Nanobody mutations against a Nocardioides EthD domain-containing protein

The target is an EthD domain-containing protein from Nocardioides: MFRLTVQYDVPSDPATFDTQYFSQHVPLCASIPGLQATTFSKPRVVGPGTAPYLVAELDFEDVDSFKAAMASPEMGAVAADADTLPAGRVMFTGQLSDG

The starting nanobody, numbered sequentially rather than by an antibody scheme, is: QVQLVESGGGLVQAGGSLRLSCAVSGRALRRDAMGWFRQAPGKEREFVAGIRWSSGSTYVADSAKGRFTISRDNAKNSVYLQMDSLKPEDTALYYCAAAVYLPDGGELEESYVSYWGQGTQVTVSS

Co-folded model of the target and the binder:
Amino acid sequence: MFRLTVQYDVPSDPATFDTQYFSQHVPLCASIPGLQATTFSKPRVVGPGTAPYLVAELDFEDVDSFKAAMASPEMGAVAADADTLPAGRVMFTGQLSDG
Amino acid sequence: QVQLVESGGGLVQAGGSLRLSCAVSGRALRRDAMGWFRQAPGKEREFVAGIRWSSGSTYVADSAKGRFTISRDNAKNSVYLQMDSLKPEDTALYYCAAAVYLPDGGELEESYVSYWGQGTQVTVSS
Repeated sequence: MFRLTVQYDVPSDPATFDTQYFSQHVPLCASIPGLQATTFSKPRVVGPGTAPYLVAELDFEDVDSFKAAMASPEMGAVAADADTLPAGRVMFTGQLSDG
Repeated sequence: QVQLVESGGGLVQAGGSLRLSCAVSGRALRRDAMGWFRQAPGKEREFVAGIRWSSGSTYVADSAKGRFTISRDNAKNSVYLQMDSLKPEDTALYYCAAAVYLPDGGELEESYVSYWGQGTQVTVSS
């Protein structure tokens, strides 16, 4: 599995962010070609440090499936919608390995 | 792709019963809650019943209390609405709904719904 991770900063208005994210943004992700699974979490820090407000994990079969998704108009629409969300974000990718 | 597929709607006489079903199809869907909304002609869509997926806790709108029961089948990935003592006022298009996230202690409400079904018509004749 190849994973795209999106971490959102704490929004100034969490209720507005949540409703826009789950009612508008999440349904758009359903159309991404090759998407195998999507998970969401609201993490809490363990020990010292800070945690993001919300973490989304989008899983693809492999890097080639991810690259095809990134080239798709569906992902373009998702990226455009993400720019309207009232929180900053960081995105990164990685190959998943067994532990 | 995630799809919610309703069934069980139809025409029934007042005082009768219907059982609505909603199955999740496509890729696996983790959700905090599922439920039912309805929309009568010329009216706003309104909440009917909801169930929190992990706990099985249910909530039913006042207009349906004592008459409608929501339940789930984890193995079939399905939610059901048993509607008893039906009235003409229950005539509406009934939508299955899924919320992938709800705040703790929150009840299913339209602003958190991520996925909607196409709707199944229920018509109650007098």

All structures and binding outcomes here come from computation, and none is an experimental measurement.

Q: What does Y115S, in the binder's CDR3, do to the starting design?

A: It is predicted to weaken binding greatly. Binder Tyr115 rests against Ala30 on a target helix, and with serine the model cannot place the nanobody reliably. A small polar side chain probably cannot replace the ring's nonpolar surface. The starting design remains the parent, the best design so far.

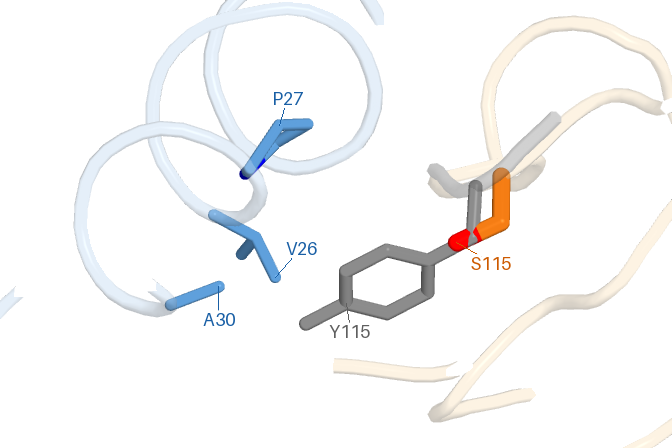
Y115S is shown with the old side chain gray, the new one orange, and target Val26, Pro27 and Ala30 blue. Throughout, dashed lines are the polar contacts of just the one model drawn; the text goes by what most predictions agree on, which may be fewer bonds.

Q: How does Y101V+V113F, both in CDR3, compare with the parent?

A: It is predicted to bind worse. Binder Tyr101 lies against target Phe22 and Lys42 and hydrogen-bonds to the lysine, while binder Val113 only grazes target Phe22 and Ser23. The variant has no dependable pose. Either the lost ring at 101 or the added bulk at 113 could be responsible, and neither mutation is kept.

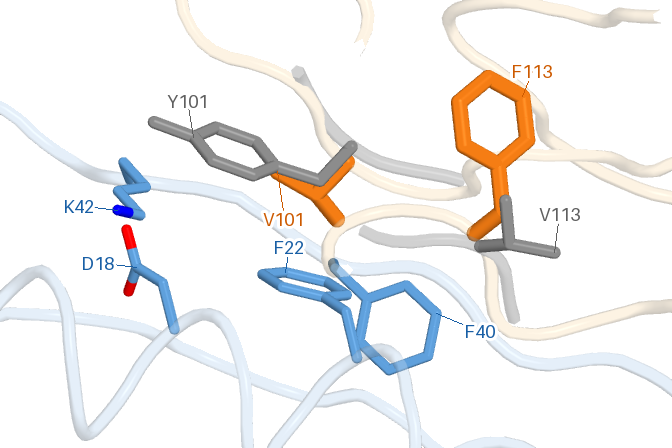
Y101V+V113F is overlaid on the parent's pose, near target Asp18, Phe22, Phe40 and Lys42.

Q: What is the effect of R31L in CDR1?

A: The predicted effect is positive, and this design becomes the parent. Neither arginine nor leucine at binder position 31 touches the target consistently, but binder Arg27 now meets Leu35 in a target loop. The mutation may act indirectly by changing how CDR1 sits.

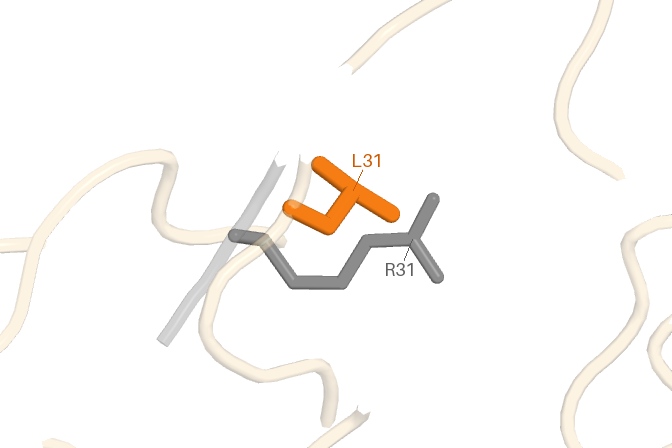
R31L is shown with no target residue close enough to draw.

Q: With Leu31 in place, how does the CDR3 mutation V100N fare?

A: It is computed to be highly unfavorable and is dropped. Binder Val100 nestles against target Phe22, on a helix, and Phe40, on a strand. Asparagine leaves the binding mode uncertain. It is close to valine in size, so its polar amide is the likely mismatch with these aromatic rings.

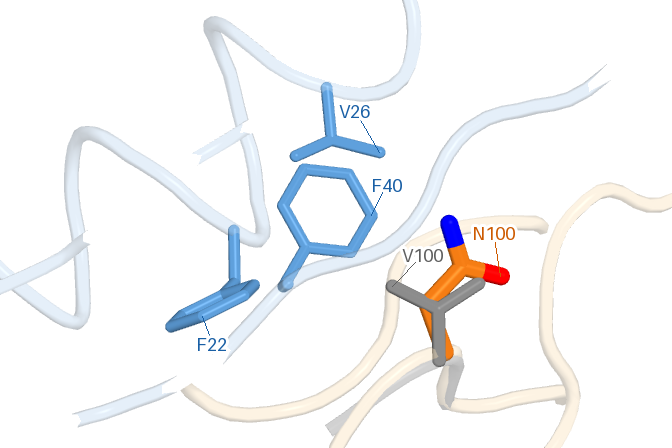
V100N is overlaid on the parent's pose beside target Phe22, Val26 and Phe40.

Q: What happens with R27L in CDR1?

A: Predicted binding is about the same, so the parent stays. Binder Leu27 keeps the arginine's contact with target Leu35 and adds one with target Gln36. The positive charge seems dispensable here, and the extra contact brings no evident gain.

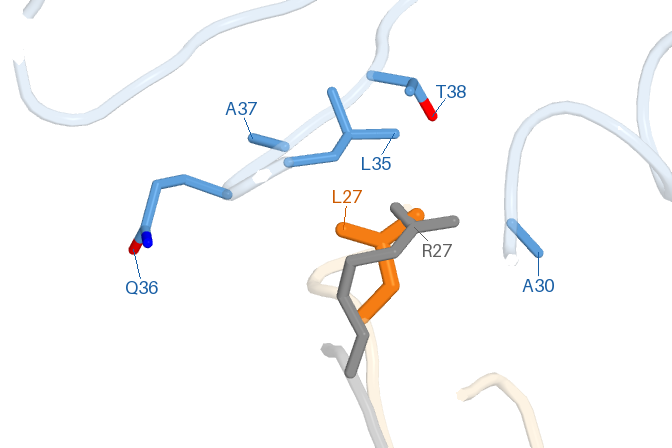
R27L appears with target Ala30, Leu35, Gln36, Ala37 and Thr38.

Q: How does R27N+Y101Q+Y112H+S114M, spanning CDR1 and CDR3, perform?

A: It is predicted to bind far worse and is discarded. In the parent, binder Arg27 touches target Leu35, and binder Tyr101 meets target Phe22 and Lys42. Binder Tyr112 lies against target Phe22 and hydrogen-bonds to target Asp18, while binder Ser114 touches target Val26 and hydrogen-bonds to the backbone of target Phe22. With all four replaced, no reliable complex emerges, and their effects cannot be separated.

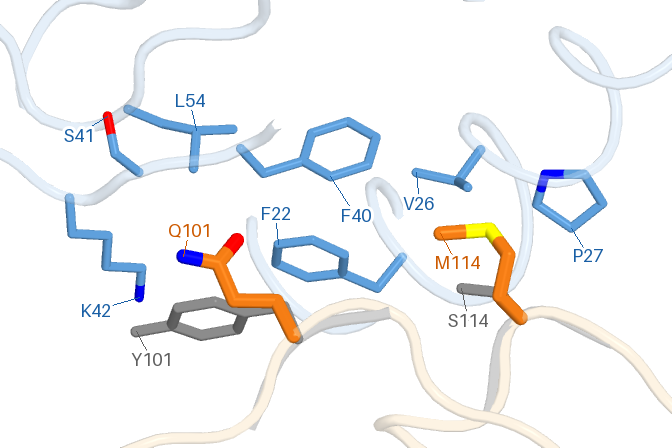
Y101Q+S114M is overlaid on the parent's pose, with target residues including Phe22, Val26, Phe40 and Lys42.

Q: What does S114G do on its own in CDR3?

A: It is predicted to diminish binding sharply, so Ser114 stays. Glycine lacks the side chain that sits by target Val26 and the backbone of target Phe22, and the nanobody's placement becomes uncertain. Loss of the serine's hydrogen bond is a plausible cause, perhaps along with a more flexible loop.

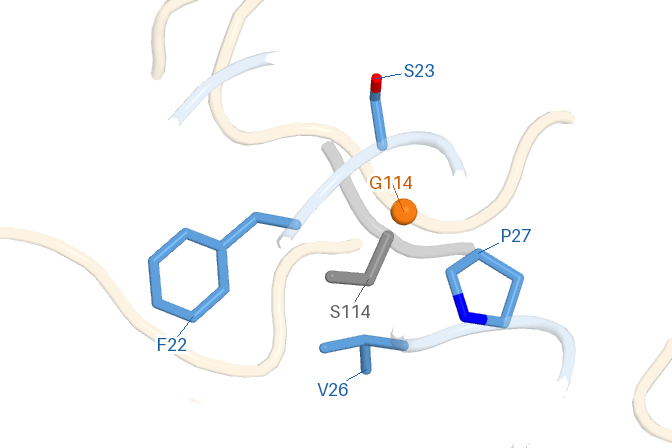
S114G is shown beside target Phe22, Ser23, Val26 and Pro27.

Q: What follows from V100W+V113K in CDR3?

A: The predicted effect is strongly negative, and the parent is unchanged. Tryptophan may be too large for the space binder Val100 fills against target Phe22 and Phe40. Lysine also adds a charge where binder Val113 only brushes the target. The pair yields no trustworthy pose, and neither mutation can be singled out.

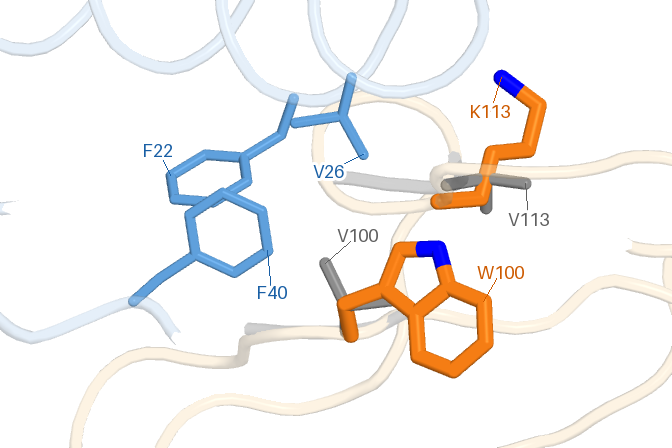
V100W+V113K is superimposed on the parent's pose near target Phe22, Val26 and Phe40.

Q: How does R27S+R30T+Y101P+Y112D, in CDR1 and CDR3, compare?

A: It is computed to be very unfavorable and is not kept. Binder Arg27 rests on target Leu35, and binder Arg30 just skims target Thr39. Both replaced tyrosines contact target Phe22. Proline could distort CDR3, and binder Asp112 could repel target Asp18, but without a settled pose these remain guesses.

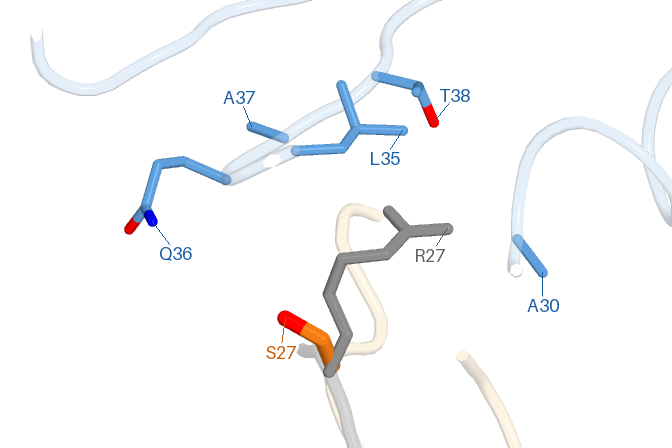
R27S is overlaid on the parent's pose, with target residues including Leu35, Gln36 and Thr38.

Q: What is the result of R27K+V100G?

A: The pair is predicted to weaken binding severely and is set aside. Lysine preserves the charge of binder Arg27 beside target Leu35, whereas glycine removes the side chain facing target Phe22 and Phe40. The model finds no convincing arrangement. The earlier single mutations make position 100 the likelier cause, though this design does not isolate it.

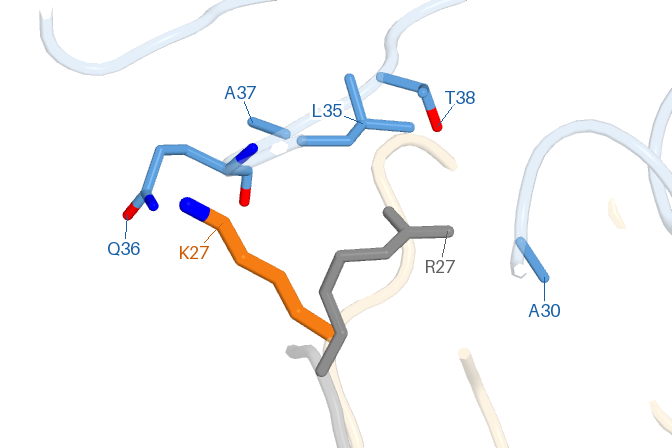
R27K is superimposed on the parent's pose near target Ala30, Leu35, Gln36, Ala37 and Thr38.

Q: How does S57R+Y101L, in CDR2 and CDR3, fare?

A: It is predicted to boost binding and becomes the parent. Binder Leu101 keeps the contact with target Phe22 and trades target Lys42 for Phe40 and Ser41, plausibly suiting the aromatic patch. Binder Asp104 also gains a salt bridge to target Arg44. Binder position 57 has no consistent contact before or after, but an indirect contribution cannot be excluded.

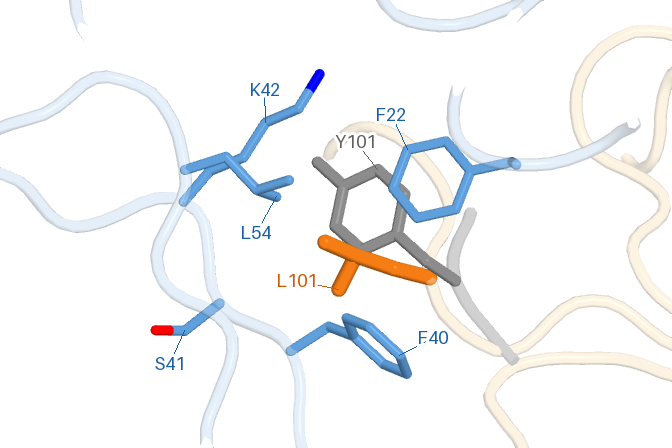
Y101L appears with target Phe22, Phe40, Ser41, Lys42 and Leu54.

Q: What does S114A do to this new parent?

A: Its predicted effect is large and negative, so serine is retained. Binder Ala114 still touches target Val26, but the hydrogen bond to the backbone of target Phe22 is gone. Since alanine is serine without the hydroxyl, that bond appears to matter greatly.

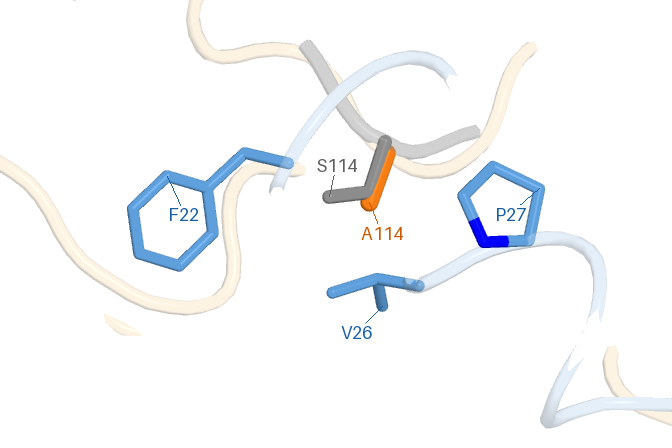
S114A is shown next to target Phe22, Val26 and Pro27.

Q: What about S114T at the same position?

A: This design is predicted to bind much worse and is dropped. Threonine has a hydroxyl, yet the model cannot settle on a complex. Its extra methyl may crowd target Val26 or turn the hydroxyl away from the backbone of target Phe22, suggesting that serine's small size matters too.

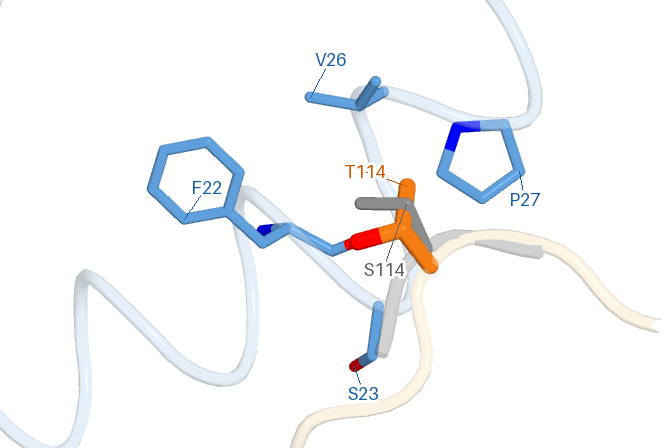
S114T appears beside target Phe22, Ser23, Val26 and Pro27.

Q: How does the CDR3 pair L101F+Y112R perform?

A: It is computed to be unfavorable, and the parent stands. Binder Phe101 touches target Phe22 and Lys42, giving up leucine's contacts with target Phe40 and Ser41. Binder Arg112 replaces tyrosine's hydrogen bond to target Asp18 with a salt bridge, but loses target Phe22 and sits near the positive charge of target Lys42. The bridge from binder Asp104 to target Arg44 also disappears. Together these costs seem to outweigh the new ion pair.

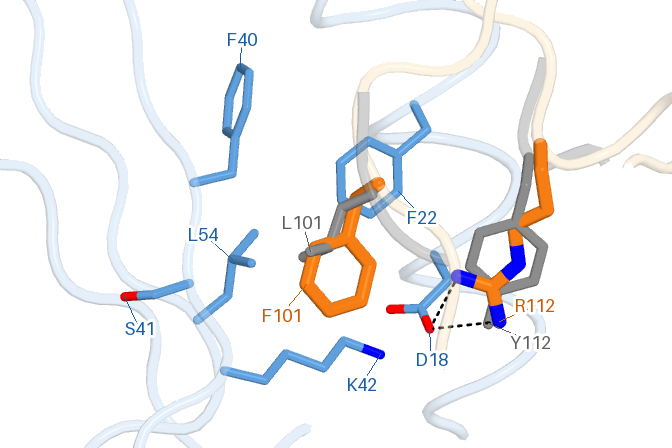
L101F+Y112R is shown with target residues including Asp18, Phe22, Phe40 and Lys42.

Q: What is the effect of S114N?

A: It is predicted to diminish binding greatly and is not carried forward. Asparagine can form hydrogen bonds, but it gives no reliable pose. Its larger amide probably cannot reproduce serine's fit beside target Val26 and the backbone of target Phe22.

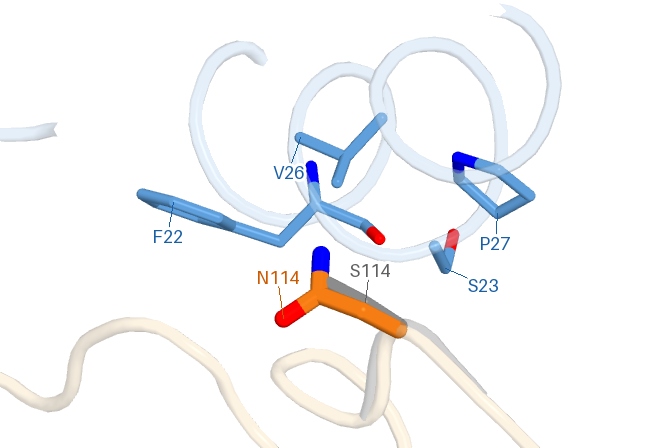
S114N is overlaid on the parent's pose by target Phe22, Ser23, Val26 and Pro27.

Q: What happens with A28T+L101Y+L102Y+Y115F, across CDR1 and CDR3?

A: The combination is predicted to strengthen binding and becomes the parent. The restored binder Tyr101 keeps leucine's contacts with target Phe22, Phe40 and Ser41 and adds Lys42. Binder Phe115 settles onto target Pro27 and Ala30, nonpolar residues that tyrosine only grazes in the previous parent. Binder positions 28 and 102 make no consistent contact in either design.

Elsewhere, binder Leu29 gains target Ala30, binder Ser114 gains target Pro27, and binder Tyr112 switches its hydrogen bond from target Asp18 to Lys42. Binder Asp104 loses its bridge to target Arg44. Broader nonpolar packing may explain the gain, but no single mutation can take the credit.

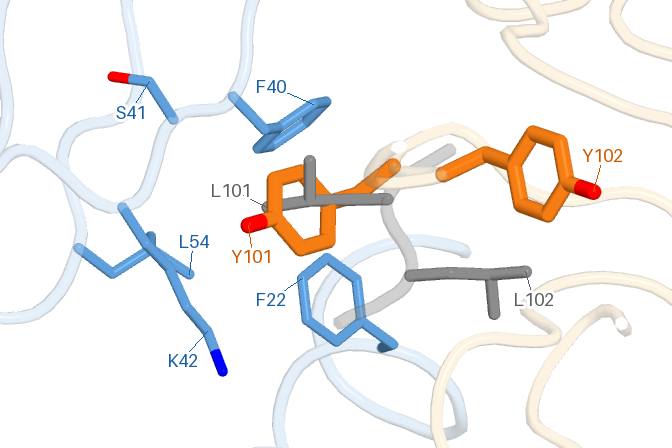
L101Y+L102Y appears with target Phe22, Phe40, Ser41, Lys42 and Leu54.

Q: How does L29V+V100A+Y101R+S114N compare with that parent?

A: It is predicted to bind far worse and is rejected. It shortens binder Leu29, which meets target Ala30 and Thr38, and binder Val100, which meets target Phe22, Val26 and Phe40. Binder Arg101 could repel target Lys42. No dependable complex results, and S114N, very unfavorable alone in the previous parent, may be enough to explain that.

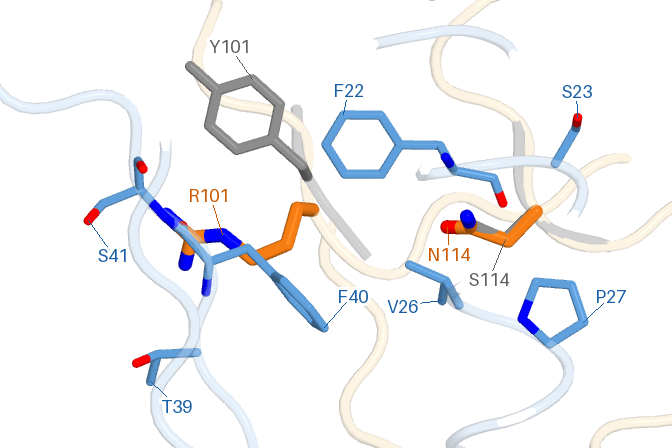
Y101R+S114N is overlaid on the parent's pose, with target residues including Phe22, Val26, Pro27 and Phe40.

Q: What does L29I+V100M+Y101E+S114M do at the same positions?

A: It is computed to be strongly unfavorable, leaving the parent in place. Binder Ile29 and Met100 stay nonpolar but change the shapes offered to target Ala30 and Phe40, respectively. Glutamate removes the ring lying against target Phe22, and binder Met114 has no hydroxyl for that residue's backbone. The pose is unresolved, so each mutation's share is unknown.

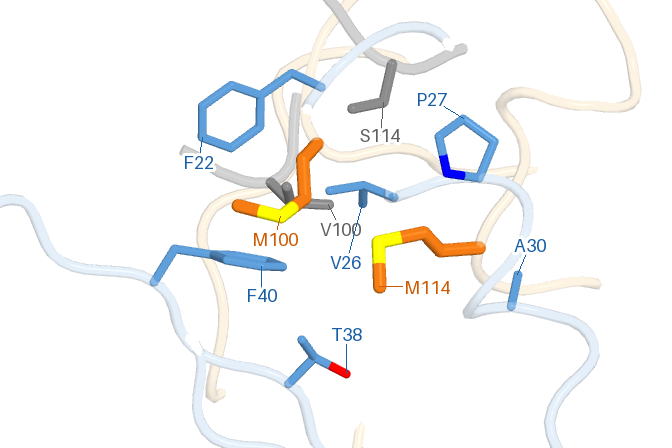
V100M+S114M is shown with target residues including Phe22, Val26, Pro27 and Phe40.

The best design overall carries A28T+R31L+S57R+L102Y+Y115F relative to the start. It has a confidently modelled interface and is predicted to bind far better than the starting nanobody.

Its sequence is: QVQLVESGGGLVQAGGSLRLSCAVSGRTLRLDAMGWFRQAPGKEREFVAGIRWSSGRTYVADSAKGRFTISRDNAKNSVYLQMDSLKPEDTALYYCAAAVYYPDGGELEESYVSFWGQGTQVTVSS

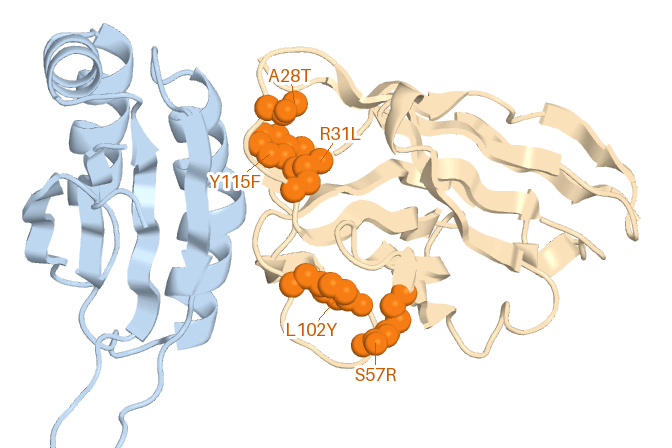
The final complex shows the target in pale blue, the binder in pale orange, and side chains that differ from the start as orange spheres.

The predictions favor a binder that covers the target's nonpolar surface at Phe22, Val26, Pro27, Ala30 and Phe40, mainly with CDR3. The clearest preference is for serine at binder position 114, whose small side chain can hydrogen-bond to the backbone of target Phe22. Position 100 favors compact, nonpolar valine against the two target phenylalanines, and position 101 accommodates tyrosine or leucine on the same patch.

Around that core, the favored designs keep a ring at binder position 115, with phenylalanine on target Pro27 and Ala30 in the best one. They also keep binder Tyr112, which combines packing on target Phe22 with a hydrogen bond to target Asp18 or Lys42, and binder Leu29, which ends up against target Ala30 and Thr38. The evidence for binder positions 29, 101 and 112 comes only from combined mutations. Binder Leu31 is favorable alone, apparently indirectly, while position 27 accepts arginine or leucine.

The predictions argue against glycine, alanine, threonine or asparagine at binder position 114, asparagine at 100 and serine at 115. More tentatively, they discourage shrinking or enlarging binder Val100 and placing charged side chains at binder positions 101 or 112.